Side-chain replacements in a nanobody directed at an anti-anti-sigma factor

A protein surface that mixes charged and apolar groups poses a chemical problem: a binder must displace water from the apolar parts without leaving polar groups stranded or pressing like charges together. The surface here belongs to an anti-anti-sigma factor from Couchioplanes caeruleus, and the binder is a 125-residue nanobody. All structures and binding outcomes below are computed predictions, and none is measured.

Target sequence: MAGTNVGRQSPRPLVVTCVRRGGGRQRIRVIGDLDASAVAGFHAKVTPLVAPPARIVELDLVGVGFCDVAGGRELLMLRCQAARQQIRLDLVAAHPAVWFLLHLLDEQAWLLHPGQQ

Starting nanobody: QVQLQESGGGLVQAGGSLRLSCAASGHINSDYVMGWFRQAPGKEREFVGAISLRSGRASYADSVKDRFTISRDNAKNTVYLEMNNLKPEDTAVYYCAAVRRMRASYRTPSFYDYWGQGTQVTVSS

Numbering is sequential along each chain and follows no antibody scheme. Every replacement is in the binder, and each mutant is built on and compared with the baseline, the best design up to that point. The starting nanobody has no reliably modelled placement on the target, so its contacts cannot be assigned.

The first mutant, Y106→I, exchanges a CDR3 tyrosine with no assigned partner for a branched aliphatic residue. The predicted affinity moves downward. The complex remains unresolved, so no particular contact accounts for the decline.

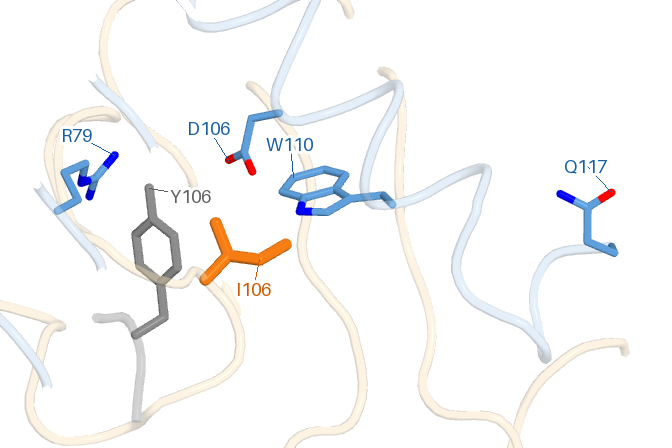
Y106→I near target R79, D106, W110 and Q117, with the old side chain gray, the new one orange and target residues blue. These views use one predicted model apiece and draw its polar contacts as dashes; the text goes by what most predictions agree on, which may be fewer bonds.

R54→K + R103→D keeps a positive charge in CDR2 and reverses one in CDR3, where neither arginine has a known partner. The modelled hold on the target is looser. The placement is still uncertain, and the two effects cannot be separated.

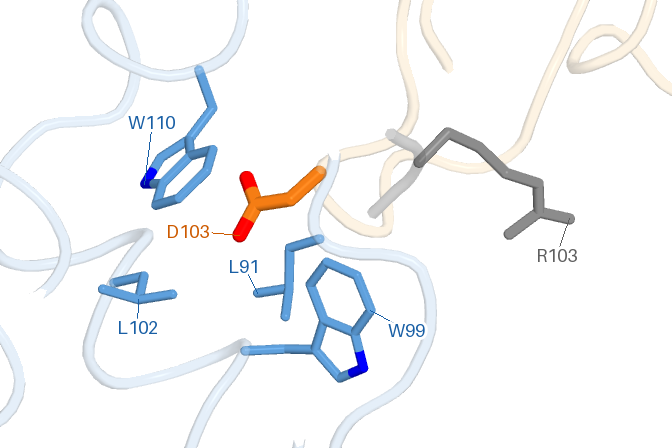
R103→D near target L91, W99, L102 and W110, with the old binder laid onto the new pose.

R101→I + A104→L puts aliphatic bulk at two CDR3 positions without defined contacts. Predicted binding is down against the baseline. The added hydrophobicity brings no dependable binding mode.

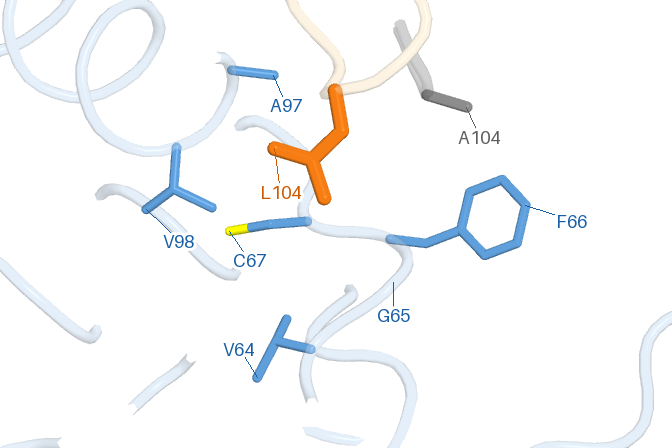
A104→L near target F66, C67, A97 and V98, with the old binder laid onto the new pose.

R54→Y replaces the unassigned CDR2 arginine with a neutral aromatic residue. The computed effect on binding is about neutral. The nanobody still finds no clear position, and the tyrosine is not kept.

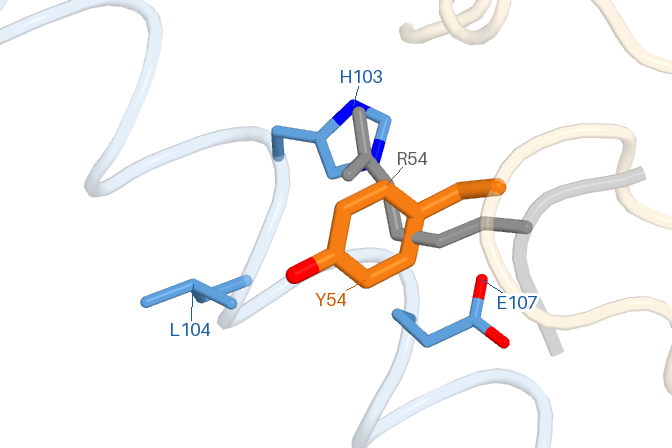
R54→Y near target H103, L104 and E107.

S52→D introduces a carboxylate at a CDR2 serine whose partners are undefined. The expected affinity falls. Without a trustworthy complex, the cause is unknown.

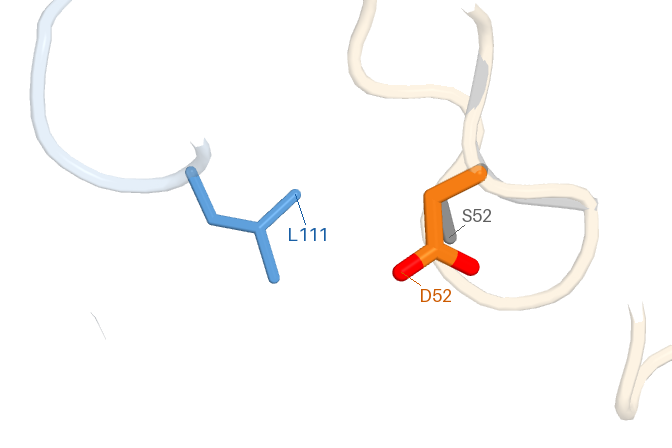
S52→D near target L111, with the old binder laid onto the new pose.

S55→N + M102→F places an amide in CDR2 and a phenyl ring in CDR3, again at positions with no established contacts. The predicted hold loosens. Neither new side chain can be placed with confidence or blamed individually.

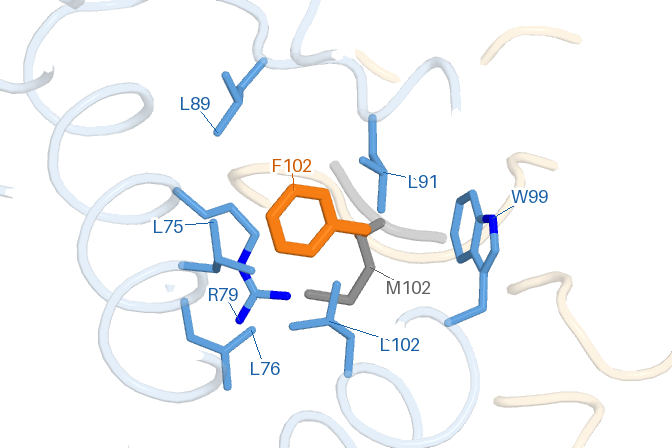
M102→F near target L75, L76, R79, L91 and L102.

R57→E + A58→M reverses a charge and lengthens its neighbor in CDR2, where contacts are likewise unknown. Modelled binding is down relative to the baseline. No credible interface emerges to explain why.

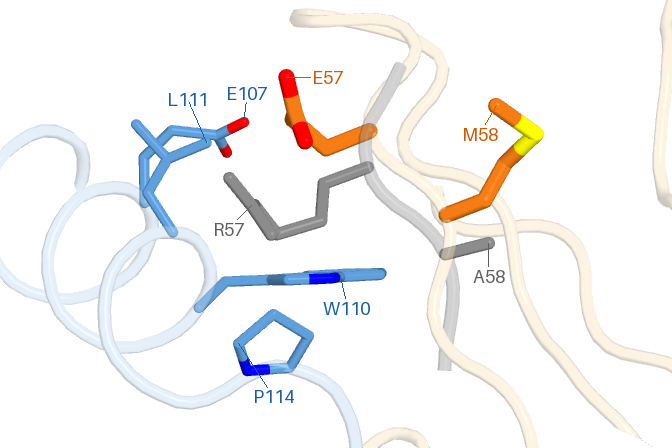
R57→E + A58→M near target E107, W110, L111 and P114.

R101→Y + M102→I gives two adjacent, unassigned CDR3 positions an aromatic and a branched side chain. The pair is predicted to be unfavorable for binding, and the orientation stays in doubt.

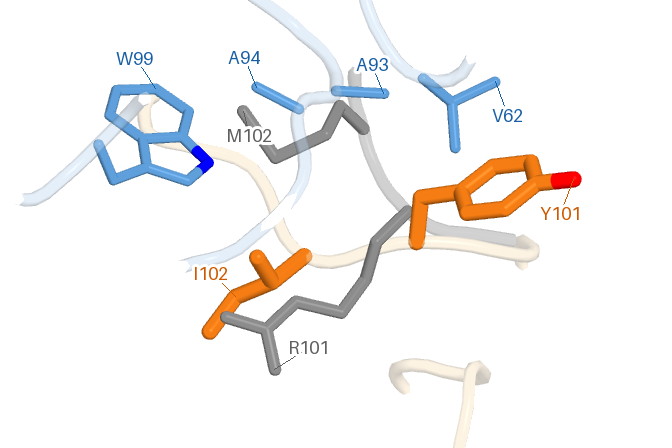
R101→Y + M102→I near target V62, A93, A94 and W99, with the old binder laid onto the new pose.

R57→Y + R107→G removes an arginine from each of CDR2 and CDR3, neither with an identified partner. The computed affinity moves downward. Glycine may make the loop more flexible, but there is no reliable structure against which to test that idea. The starting sequence remains the baseline.

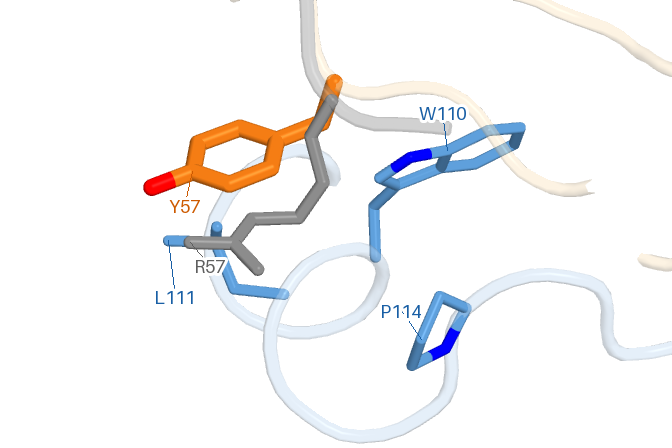
R57→Y near target W110, L111 and P114.

R54→Y + M102→F combines two previously tried replacements, at positions still lacking defined contacts. The predicted hold is tighter, and this mutant becomes the baseline. A defined interface now appears: binder Y54 lies against target E107, while binder F102 nestles among target L75, L76, R79, L91, L102 and D106. A rigid, apolar ring plausibly suits this leucine-rich pocket. Since R54→Y alone changes little, the phenylalanine makes the difference in this background. It gives no gain alongside S55→N, however, so its benefit seems to depend on the state of CDR2.

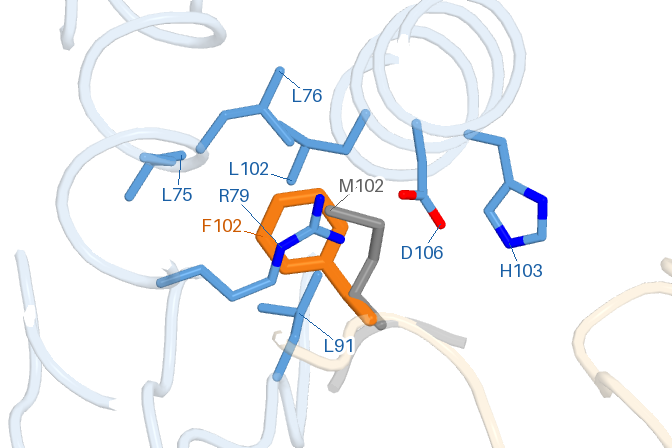
M102→F among target L75, L76, R79, L91, L102, H103 and D106.

D31→N + R101→A removes a charge from each of CDR1 and CDR3. Binder D31 rests on target W99 and hydrogen-bonds to target H103, while binder R101 lies against that histidine and forms salt bridges with target D106 and E107. Predicted binding is up by a large margin, and both replacements are carried forward. N31 keeps the aspartate's contacts, and A101 touches target W99. Binder R100 gains a salt bridge to target D90 and contact with target V92, whereas binder Y54 leaves target E107 and binder S59 leaves target P114. The smaller residue may let CDR3 settle better, outweighing the lost salt bridges, but neither replacement is tested alone.

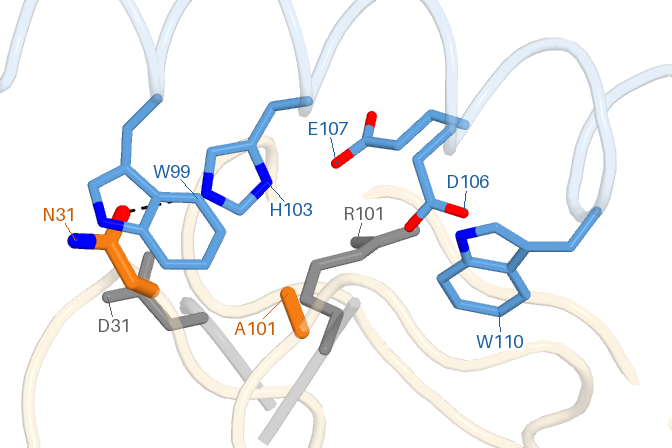
D31→N + R101→A near target W99, H103, D106, E107 and W110.

N31→F + Y106→S alters the CDR1 asparagine that contacts target W99 and H103, together with the CDR3 tyrosine that hydrogen-bonds to target D106 and packs against target W110. The computed effect is strongly unfavorable for binding. The complex loses its defined arrangement altogether. Phenylalanine cannot reproduce the amide's hydrogen bond and serine lacks the tyrosine's reach, so either could be responsible.

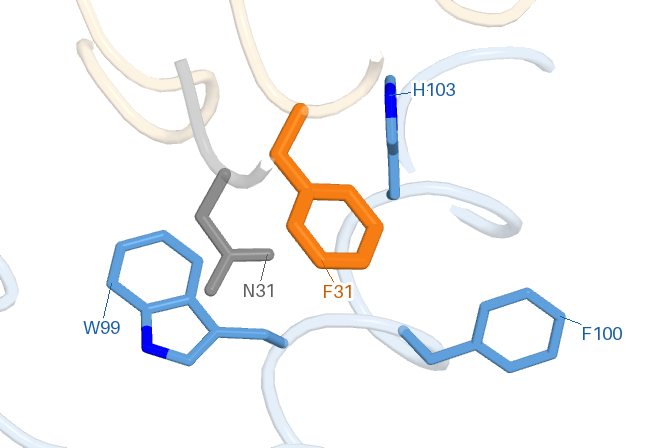
N31→F near target W99, F100 and H103.

Y106→V changes only that tyrosine, the partner of target D106 and W110. The predicted affinity drops sharply. Valine still touches the tryptophan but offers the aspartate no hydrogen bond. Binder A50 also loses contact with target W110, and binder A101 with target W99. The tyrosine therefore appears to supply both a polar anchor and a shape that keeps nearby contacts in register.

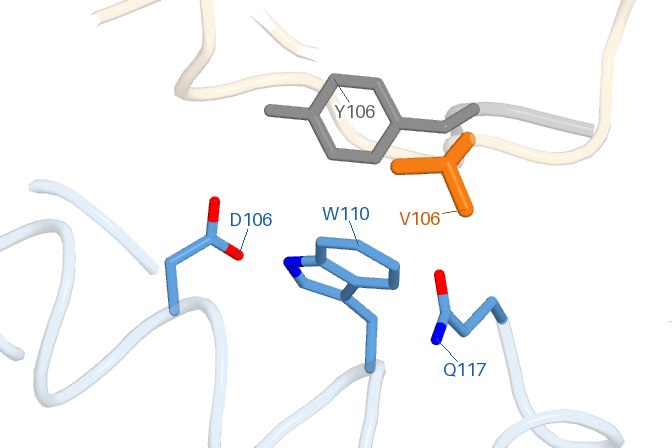
Y106→V near target D106, W110 and Q117.

R103→Q neutralizes a CDR3 arginine that packs and forms a salt bridge with target D90 but also sits close to the positive target R88. Its backbone hydrogen-bonds to target R79. The modelled hold is tighter, and the glutamine joins the baseline. Q103 retains the backbone bond and hydrogen-bonds to both R88 and D90. An amide can donate and accept hydrogen bonds, so it probably serves these oppositely charged neighbors better than a cation that attracts one and repels the other.

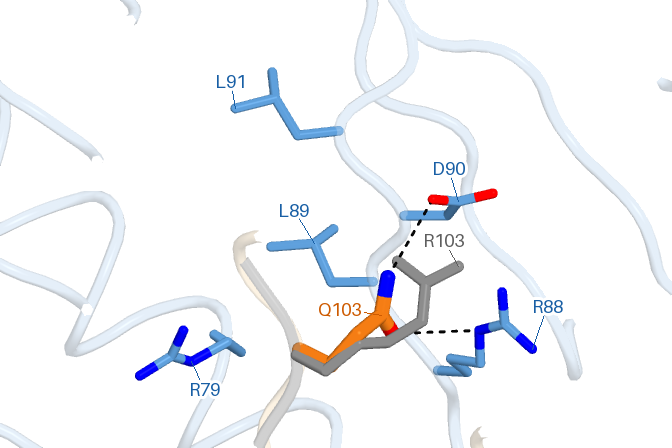
R103→Q near target R79, R88, L89, D90 and L91.

S52→Q + Y106→W enlarges the CDR2 serine that hydrogen-bonds to target E107 and the tyrosine that engages target D106 and W110. Predicted binding is far below the baseline. Q52 only grazes target H103 and D106, and W106 turns to pack and hydrogen-bond with target Q117. Binder V33 and A50 both lose target W110. Binder R57 trades target L111 for W110 and a salt bridge to E107, and binder R100 reaches target W99, evidently without compensating. The larger side chains probably displace a close-fitting surface, although their shares are unknown.

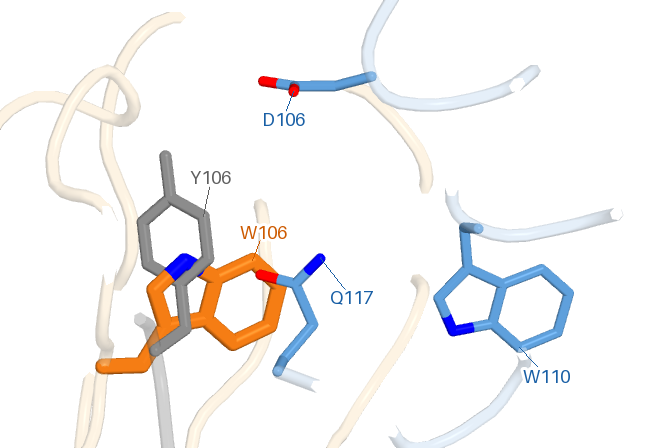
Y106→W near target D106, W110 and Q117.

S52→N + R107→S changes the same serine, partner of target E107, and a CDR3 arginine that rests on target Q117. The pair is predicted to be unfavorable for binding. N52 loses the hydrogen bond and merely brushes target H103, while S107 hardly reaches Q117. Binder R57 again pairs with target E107, but binder V33 and A50 come away from target W110, and binder A101 from target W99. The resemblance to the previous mutant suggests that position 52 has little room for an amide, though neither mutant isolates it.

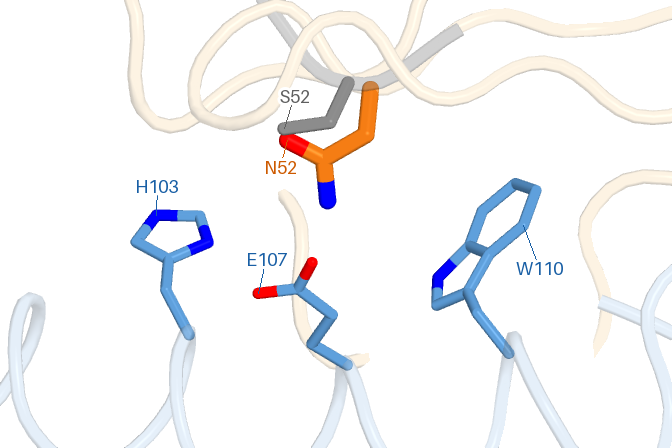
S52→N near target H103, E107 and W110.

Y54→I + F111→R replaces the CDR2 tyrosine, now packed against target F100 and H103, and a CDR3 phenylalanine in marginal contact with target R88. The expected affinity moves steeply downward. Both new residues keep those partners, so the direct contacts explain little. Elsewhere, binder N31 loses its hydrogen bond to target H103, binder V33 its contact with target W110, and binder R100 its salt bridge to target D90. Binder R57 gains contact with target E107, and binder F102 with target L89. Loss of the flat ring or a new positive charge near R88 could each shift the interface.

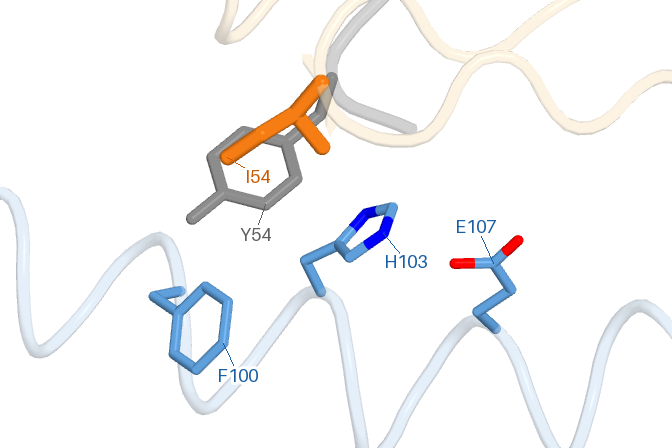
Y54→I near target F100, H103 and E107.

The best design overall carries D31→N + R54→Y + R101→A + M102→F + R103→Q. It is predicted to bind far better than the starting nanobody, with a confidently modelled interface.

Final nanobody: QVQLQESGGGLVQAGGSLRLSCAASGHINSNYVMGWFRQAPGKEREFVGAISLYSGRASYADSVKDRFTISRDNAKNTVYLEMNNLKPEDTAVYYCAAVRAFQASYRTPSFYDYWGQGTQVTVSS

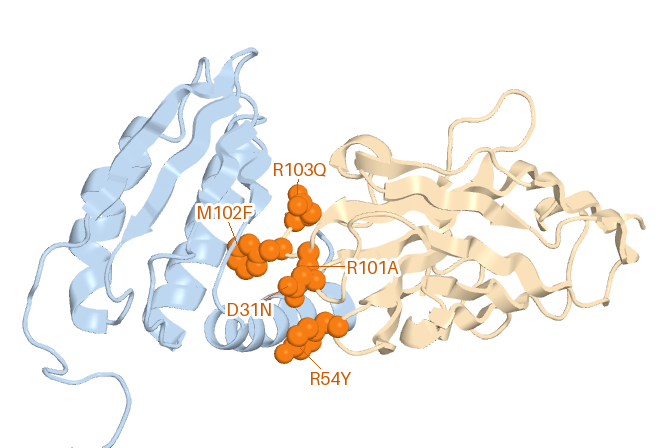
The final complex, with the target pale blue, the binder pale orange and side chains that differ from the start as orange spheres.

The predictions favor a binder that covers the target's helical face with aromatic rings and meets the adjoining strand with polar groups. Phenylalanine at binder position 102 fills the pocket lined by target L75, L76, L91 and L102. Tyrosine at 106, the best-supported requirement, joins a hydrogen bond to target D106 with packing on target W110, which binder V33, A50 and S59 also cover. Tyrosine at 54 lies over target F100 and H103. On the strand, a neutral amide at binder 103 suits the target's R88 and D90 pair, while binder R100 and D113 form salt bridges with D90 and R88, respectively.

On evidence from paired replacements only, the models also prefer asparagine at binder 31 and alanine at 101 beside target W99, and a small serine at 52 facing target E107. They disfavor replacing binder Y106, enlarging position 52 and placing positive charge next to target R88. Salt bridges alone are a poor guide on this surface, since predicted binding improves in two mutants that give them up and worsens in two that gain one to target E107.